Substitutions in a minibinder against a Chitinilyticum glutaredoxin family protein

The target, a glutaredoxin family protein from Chitinilyticum: MTDACRPLLRVYGHAYCSLCKEMLAALRQWPEPLQVEWVDIEGHNDLESRFGELVPVLCGEDGVTICHYHLDSLALDAYLADFR

The starting minibinder: NNFFNALFAEIAGKLREMQEELAAMKEAVEASEKLSPEQKRAFLERIDVLNEEIEILLAQGAGTEEEVEEALLQEKGIAKHIRRLGRRLREAAQ

Modelled complex:
């Protein structure tokens, strides 16, 4: 119910990516405080191979993909429900 | 100023050429007898997202020097992703 129960979310993307900026902005507008880590995949072959055609990708701290391209608020809310 | 307006106009021209390439890829995906329905959906989704990136950048228009310089980097990134997608489409459709 407090900060101790909030998962660390990760957004994978590229620095020069408008949809990445839009997803991060949407996460900052989320009604509850979120812990969000930005991960630039440029130059990391494994991340490029896994996510490069899907950026931006939002993942939970356990590595599960929550959504990609655009923030899916229902998917994120369902994910966060396990931590409330 | 006029210099950065002209530079953005050149960037916009390249972006519109990329939209034509994406449209041609979309037709190839839809017409393919080699791609599975799931592969077609994935390719079409990526094409739509790349086109969305182009539309956002075109809608920005010319701006400050920093904005135009950033737009150039975005244009180069989109071009790279389109080339990679085209290569993957050719490989999958063989």
């Amino acid at each position: 119910m407090t900060d101790a129960c909030r998962p660390l979310l990760r957004v994978y993307g590229h620095a020069y990516c408008s949809l990445c900026k839009e997803m991060l902005a949407a996460l900052r507008q989320w009604p509850e405080p979120l812990q969000v880590e930005w991960v630039d995949i440029e130059g990391h072959n494994d991340l490029e191979s896994r996510f490069g055609e899907l950026v931006p990708v939002l993942c939970g701290e356990d590595g599960v993909t929550i959504c990609h391209y655009h923030l899916d608020s229902l998917a994120l809310d369902a994910y966060l429900a396990d931590f409330r | 100023n006029n210099f950065f307006n002209a530079l953005f106009a050149e960037i916009a021209g390249k972006l519109r050429e990329m939209q034509e390439e994406l449209a041609a890829m979309k037709e190839a995906v839809e017409a393919s007898e080699k791609l599975s329905p799931e592969q077609k959906r994935a390719f079409l989704e990526r094409i739509d997202v790349l086109n969305e990136e182009i539309e956002i950048l075109l809608a920005q228009g010319a701006g400050t020097e920093e904005e135009v310089e950033e737009a150039l980097l975005q244009e180069k990134g989109i071009a790279k992703h389109i080339r990679r997608l085209g290569r993957r489409l050719r490989e999958a459709a063989q």

All structures and binding effects described here are inferred by computation, not observed in experiments.

1. The first mutant carries R46N, and its predicted affinity is much lower than the starting design's. R46, in the binder's second helix, lies against the target's E53 and forms a salt bridge with it. Asparagine is shorter and neutral, so it could be giving up the packing, the charge pairing or both. The mutant cannot be placed reliably on the target, and arginine stays.

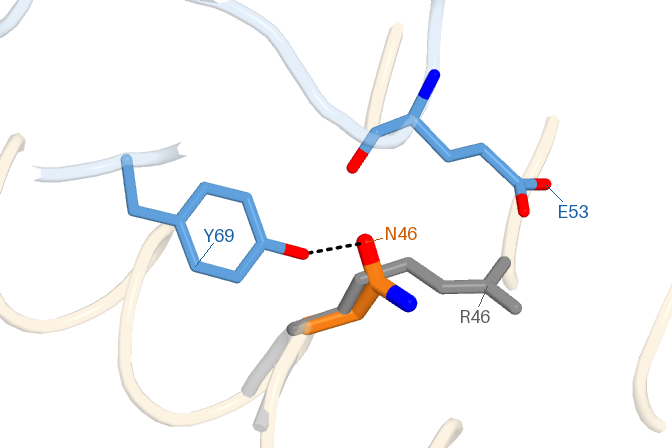
R46N beside the target's E53 and Y69, with the old side chain in gray, the new one in orange and target residues in blue. These views use one predicted model apiece and draw its polar contacts as dashes; some don't hold up in repeat predictions, and the text doesn't count them.

2. Together, V49I, E53K and Q74F are predicted to be very damaging. The binder's V49 rests on the target's Y69, and its own E53 hydrogen-bonds to the backbone of the target's S18 and L19. From the third helix, Q74 touches the target's Y16 and hydrogen-bonds to S18. Lysine and phenylalanine cannot reproduce those polar contacts, but with three changes and no dependable model of the complex, the cause is open. The starting design is kept.

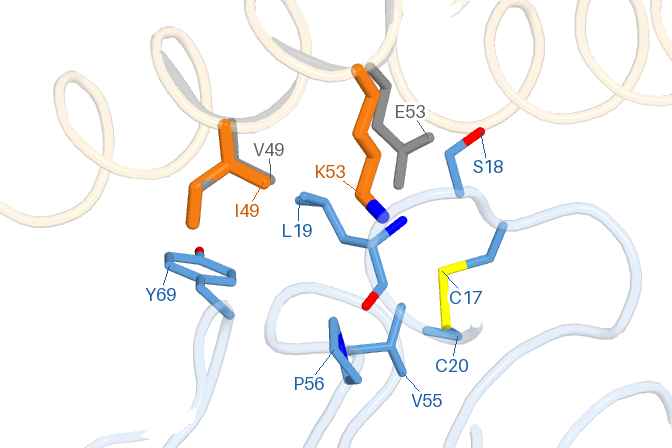
E53K and V49I, overlaid on the earlier design's pose, near target residues including S18, L19 and Y69.

3. With E53V alone, predicted binding is weaker. The binder's glutamate sits against the target's S18 and L19 at the start of a helix, where exposed backbone NH groups welcome an acidic side chain. Valine cannot accept their hydrogen bonds, which probably explains the loss, although the mutant's binding mode is uncertain. The glutamate is retained.

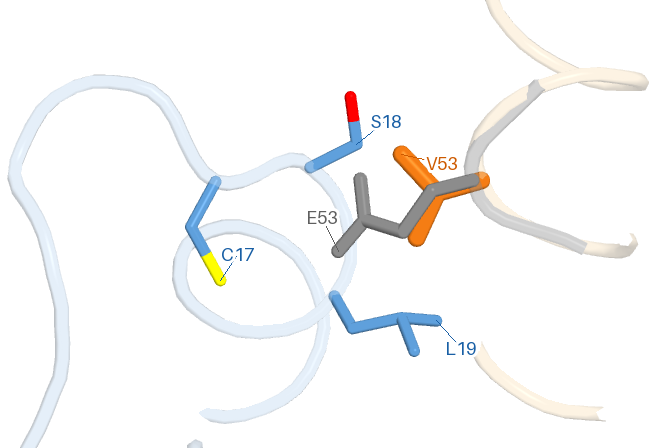
E53V superimposed on the earlier pose, with the target's C17, S18 and L19.

4. Combining V49F, E70W and H81K gives much lower predicted affinity. In the binder's third helix, E70 touches the target's Y16 and pairs with its K21, while H81 only grazes its H14. Tryptophan removes that charge pair, and phenylalanine at 49 may crowd the target's Y69. No convincing complex emerges to test either idea, and all three substitutions are dropped.

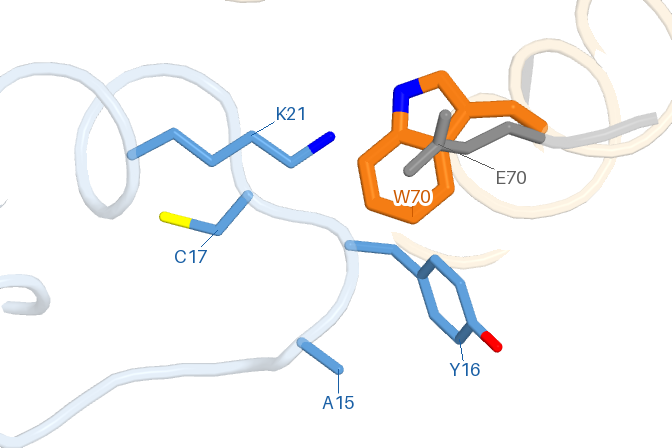
E70W laid over the earlier pose, near the target's Y16, C17 and K21.

5. R84Y is predicted to be very harmful. R84, further along the binder's third helix, makes a salt bridge with the target's E53. Tyrosine replaces a flexible cation with a neutral ring, so this acidic patch plausibly prefers the positive charge. The mutant has no well-defined placement, and the starting design remains the best design so far.

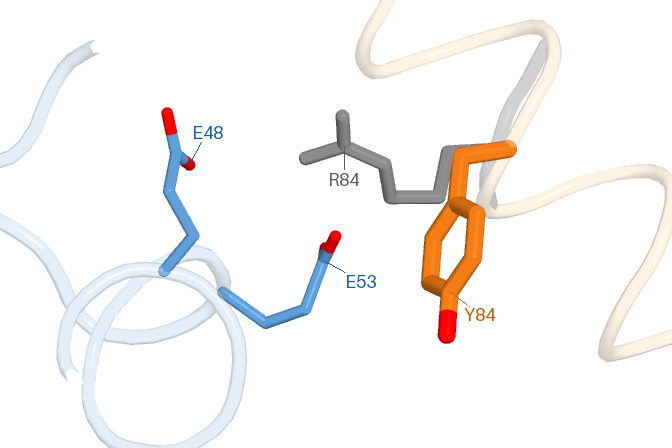
R84Y shown on the earlier pose, beside the target's E48 and E53.

6. With H81L, predicted affinity is higher. The histidine merely brushed the target's H14, whereas leucine sits against its Y16. The binder's E53 also gains contact with the target's C17, while the binder's E70 and L73 lose touch with Y16. The gain may come from the new nonpolar contact or from this small resettling of the interface. This mutant becomes the best design so far.

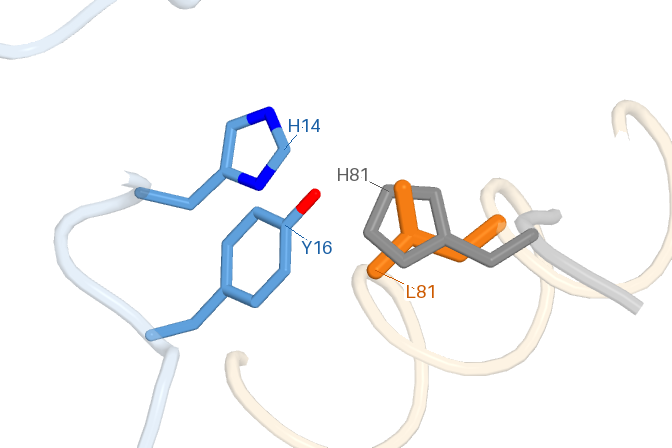
H81L with the target's H14 and Y16.

7. Adding F8W, E69R and G77Y is predicted to be helpful. Binder positions 8, in the first helix, and 69, in the third, make no lasting target contact before or after. At 77, also in the third helix, glycine hardly reached the target's Y16. Tyrosine now lies against that loop's H14, Y16 and C17 and hydrogen-bonds to H14, and the binder's L73 regains Y16. Filling this space is the likeliest explanation, though this mutant cannot separate the three effects. All are carried forward.

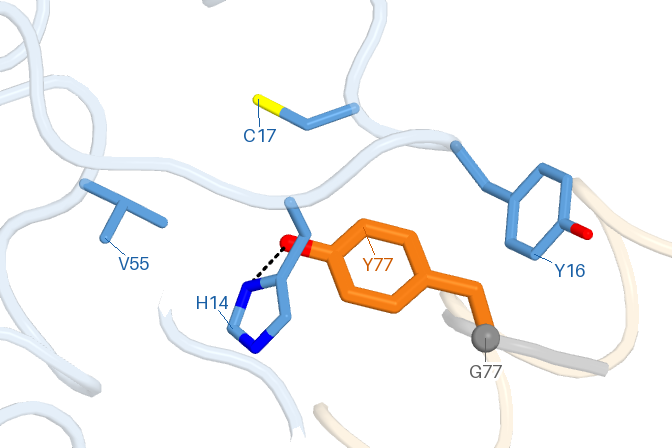
G77Y among the target's H14, Y16, C17 and V55.

8. Predicted binding is much weaker with E53N, L73A and R84H. Asparagine shortens and neutralizes the binder side chain that meets the target's S18 and L19 backbone. Alanine trims the leucine resting on the target's Y16, and histidine is a poor substitute in the salt bridge with the target's E53. Any of these could matter, and the complex is too uncertain to tell. None is kept.

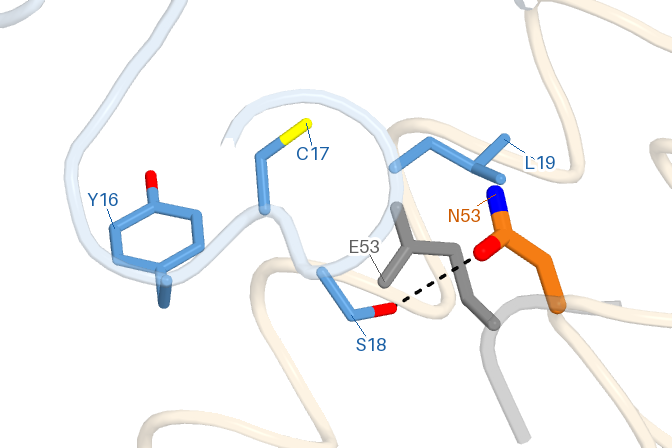
E53N with the target's Y16, C17, S18 and L19.

9. The set E52S, E53R and R88Y is predicted to be highly damaging. The binder's E52 contacts the target's L19 and hydrogen-bonds to its H70, despite lying near the like-charged E22. Serine might ease that repulsion but has far less reach. Arginine at 53 offers donors where the target backbone needs an acceptor, and tyrosine at 88 removes a salt bridge with the target's E53. With no trustworthy binding mode, these remain possibilities, and the set is discarded.

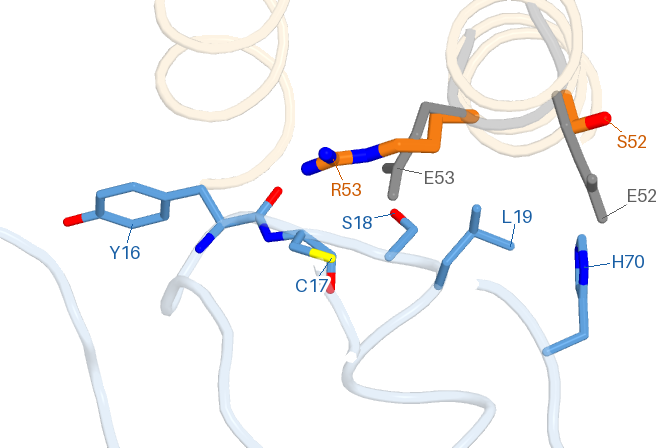
E53R and E52S overlaid on the earlier pose, near the target's S18, L19 and H70.

10. With E45D, Q74D and R88I, predicted affinity is far lower. The binder's E45, in the second helix, leans on the target's Y69, and Q74 reaches its Y16 and S18. Aspartate shortens both side chains, while isoleucine at 88 cannot pair with the target's E53. Lost reach and lost charge are both plausible causes, but the mutant does not settle into a credible complex. The best design so far is unchanged.

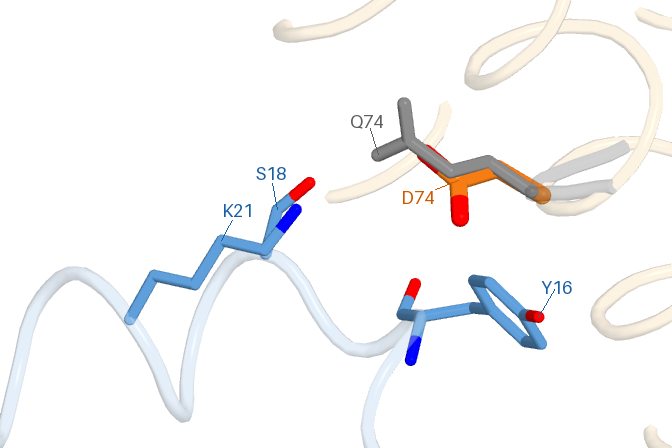
Q74D superimposed on the earlier pose, with the target's Y16, S18 and K21.

11. Y77N on its own is predicted to be very harmful. The binder's tyrosine covered the target's H14, Y16 and C17 and hydrogen-bonded to H14, whereas asparagine only skims H14 and Y16. A small polar group apparently cannot stand in for the ring's reach and surface, so tyrosine stays.

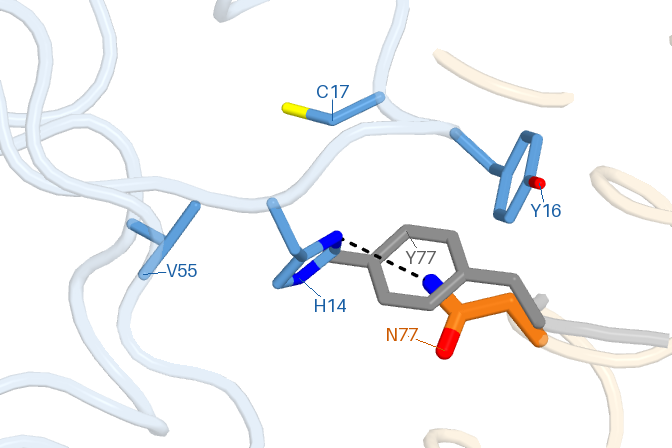
Y77N beside the target's H14, Y16, C17 and V55.

12. For E53L, L73V and R88E, predicted binding is far weaker. Leucine at binder position 53 cannot hydrogen-bond to the target's S18 and L19 backbone, and valine at 73 has less reach toward its Y16. Glutamate at 88 would put a negative charge next to the target's E53. No reliable placement is available to apportion the loss, and none of these is carried forward.

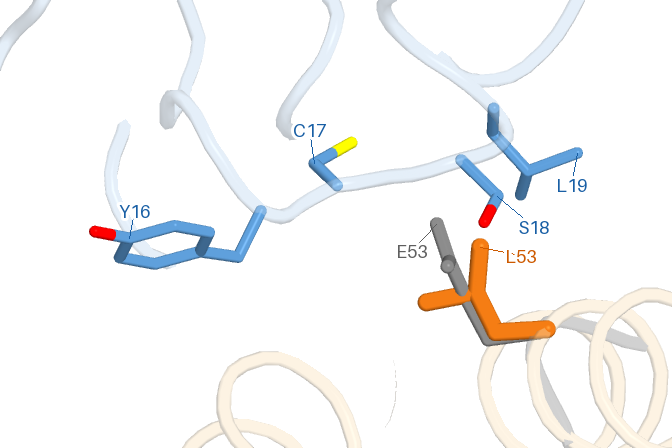
E53L laid over the earlier pose, with the target's Y16, C17, S18 and L19.

13. With L81Q, predicted affinity is much higher. In the best design so far, the binder's L81 no longer holds a steady target contact, and glutamine makes only a glancing one with the target's G52. The contacts do not explain a gain this large. Perhaps a flexible, neutral polar side chain suits this spot now that Y77 is present. Q81 is carried forward.

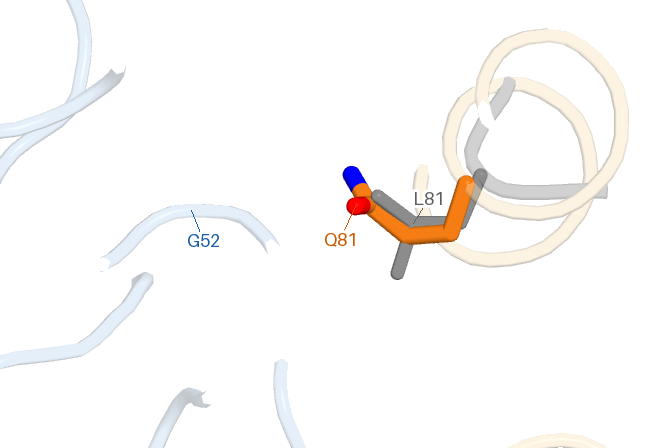
L81Q near the target's G52.

14. The reversion Y77G is predicted to be very damaging. The binder's tyrosine lies against the target's H14, Y16 and C17, while glycine keeps no steady contact. This isolates the side chain introduced in mutant 7 and, together with Y77N, supports a need for bulk here. The tyrosine's hydrogen bond to H14 is already absent from the best design so far, so packing is probably its main contribution. Y77 is kept.

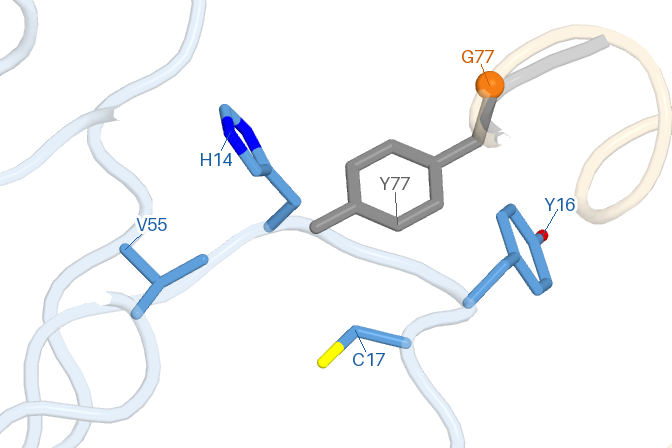
Y77G with the target's H14, Y16, C17 and V55.

15. Combining W8F, V49A and Y77G makes predicted binding much weaker. The binder's W8 has no regular target contact, whereas V49 now touches the target's L19 as well as Y69. The mutant's position on the target is uncertain. Since Y77G alone causes a large loss, this result says little about the other two substitutions, and all are dropped.

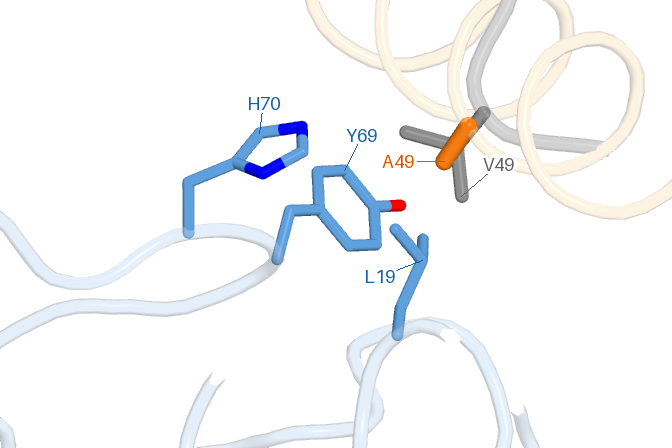
V49A with the target's L19, Y69 and H70.

16. With E45V, V49A and R88K, predicted affinity is lower. The binder's V45 and A49 both still touch the target's Y69, and K88 preserves the salt bridge with its E53. However, alanine no longer reaches the target's L19. Elsewhere, the binder's I56 gains contact with the target's E22, and Y77 recovers its hydrogen bond to H14. Thinner packing at 49 could explain the decline, but no substitution is isolated, and none is kept.

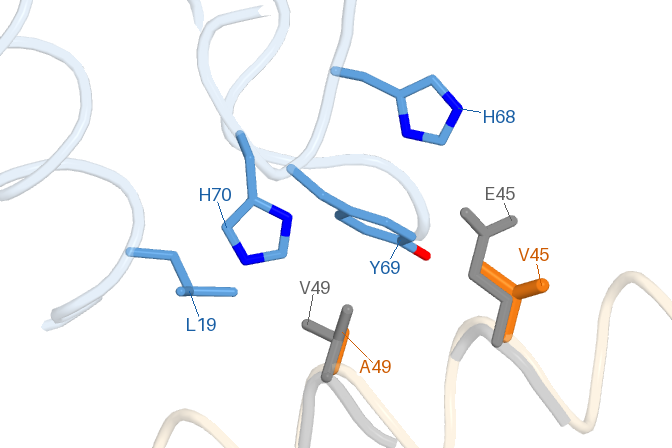
V49A and E45V near the target's L19, H68, Y69 and H70.

17. R46F is predicted to be harmless, leaving binding about the same. Phenylalanine loses the salt bridge but still lies against the target's E53. The binder's Q81 gains a hydrogen bond to the target's G52 backbone and R84 gains packing on the target's G52 and E53, while the binder's E45 leaves Y69. Set beside R46N, this suggests that size matters more than charge at 46, though the new contacts may be compensating. With no clear gain, arginine stays.

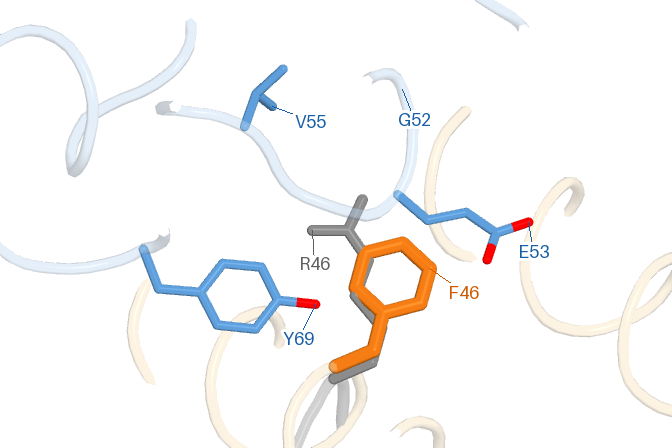
R46F among the target's G52, E53, V55 and Y69.

The best design overall is mutant 13, which differs from the start by F8W, E69R, G77Y and H81Q and has much higher predicted affinity, with a confidently modelled interface.

Its sequence: NNFFNALWAEIAGKLREMQEELAAMKEAVEASEKLSPEQKRAFLERIDVLNEEIEILLAQGAGTEEEVREALLQEKYIAKQIRRLGRRLREAAQ

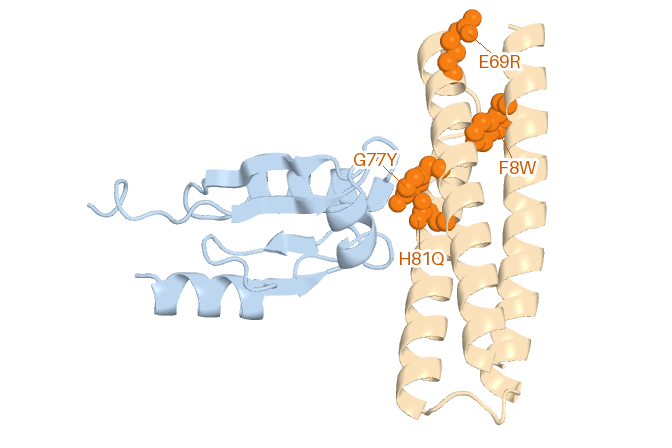
The whole final complex, with the target in pale blue, the binder in pale orange and side chains that differ from the start as orange spheres.

The predictions favor a binder whose second and third helices both engage the target's stretch from H14 to L19. Binder position 77 wants a large side chain such as tyrosine against the target's H14, Y16 and C17, and position 53 wants glutamate to accept hydrogen bonds from the target's S18 and L19 backbone. Position 46 appears to need bulk against the target's E53, from either arginine or phenylalanine. Glutamine is the favored residue tried at 81, for reasons the contacts leave unclear.

Around these, the models favor positive charges facing the target's acidic residues: the binder's R84 pairs with E48 in the final design, R88 with E53 and K80 with E42. The binder's V49, E52, E70, L73 and Q74 supply packing and polar contacts that look worth preserving, though they were changed only in combinations, and K80 was never varied.

The predictions argue against shrinking binder position 77 or 46, replacing the glutamate at 53, or trading the arginine at 84 for tyrosine.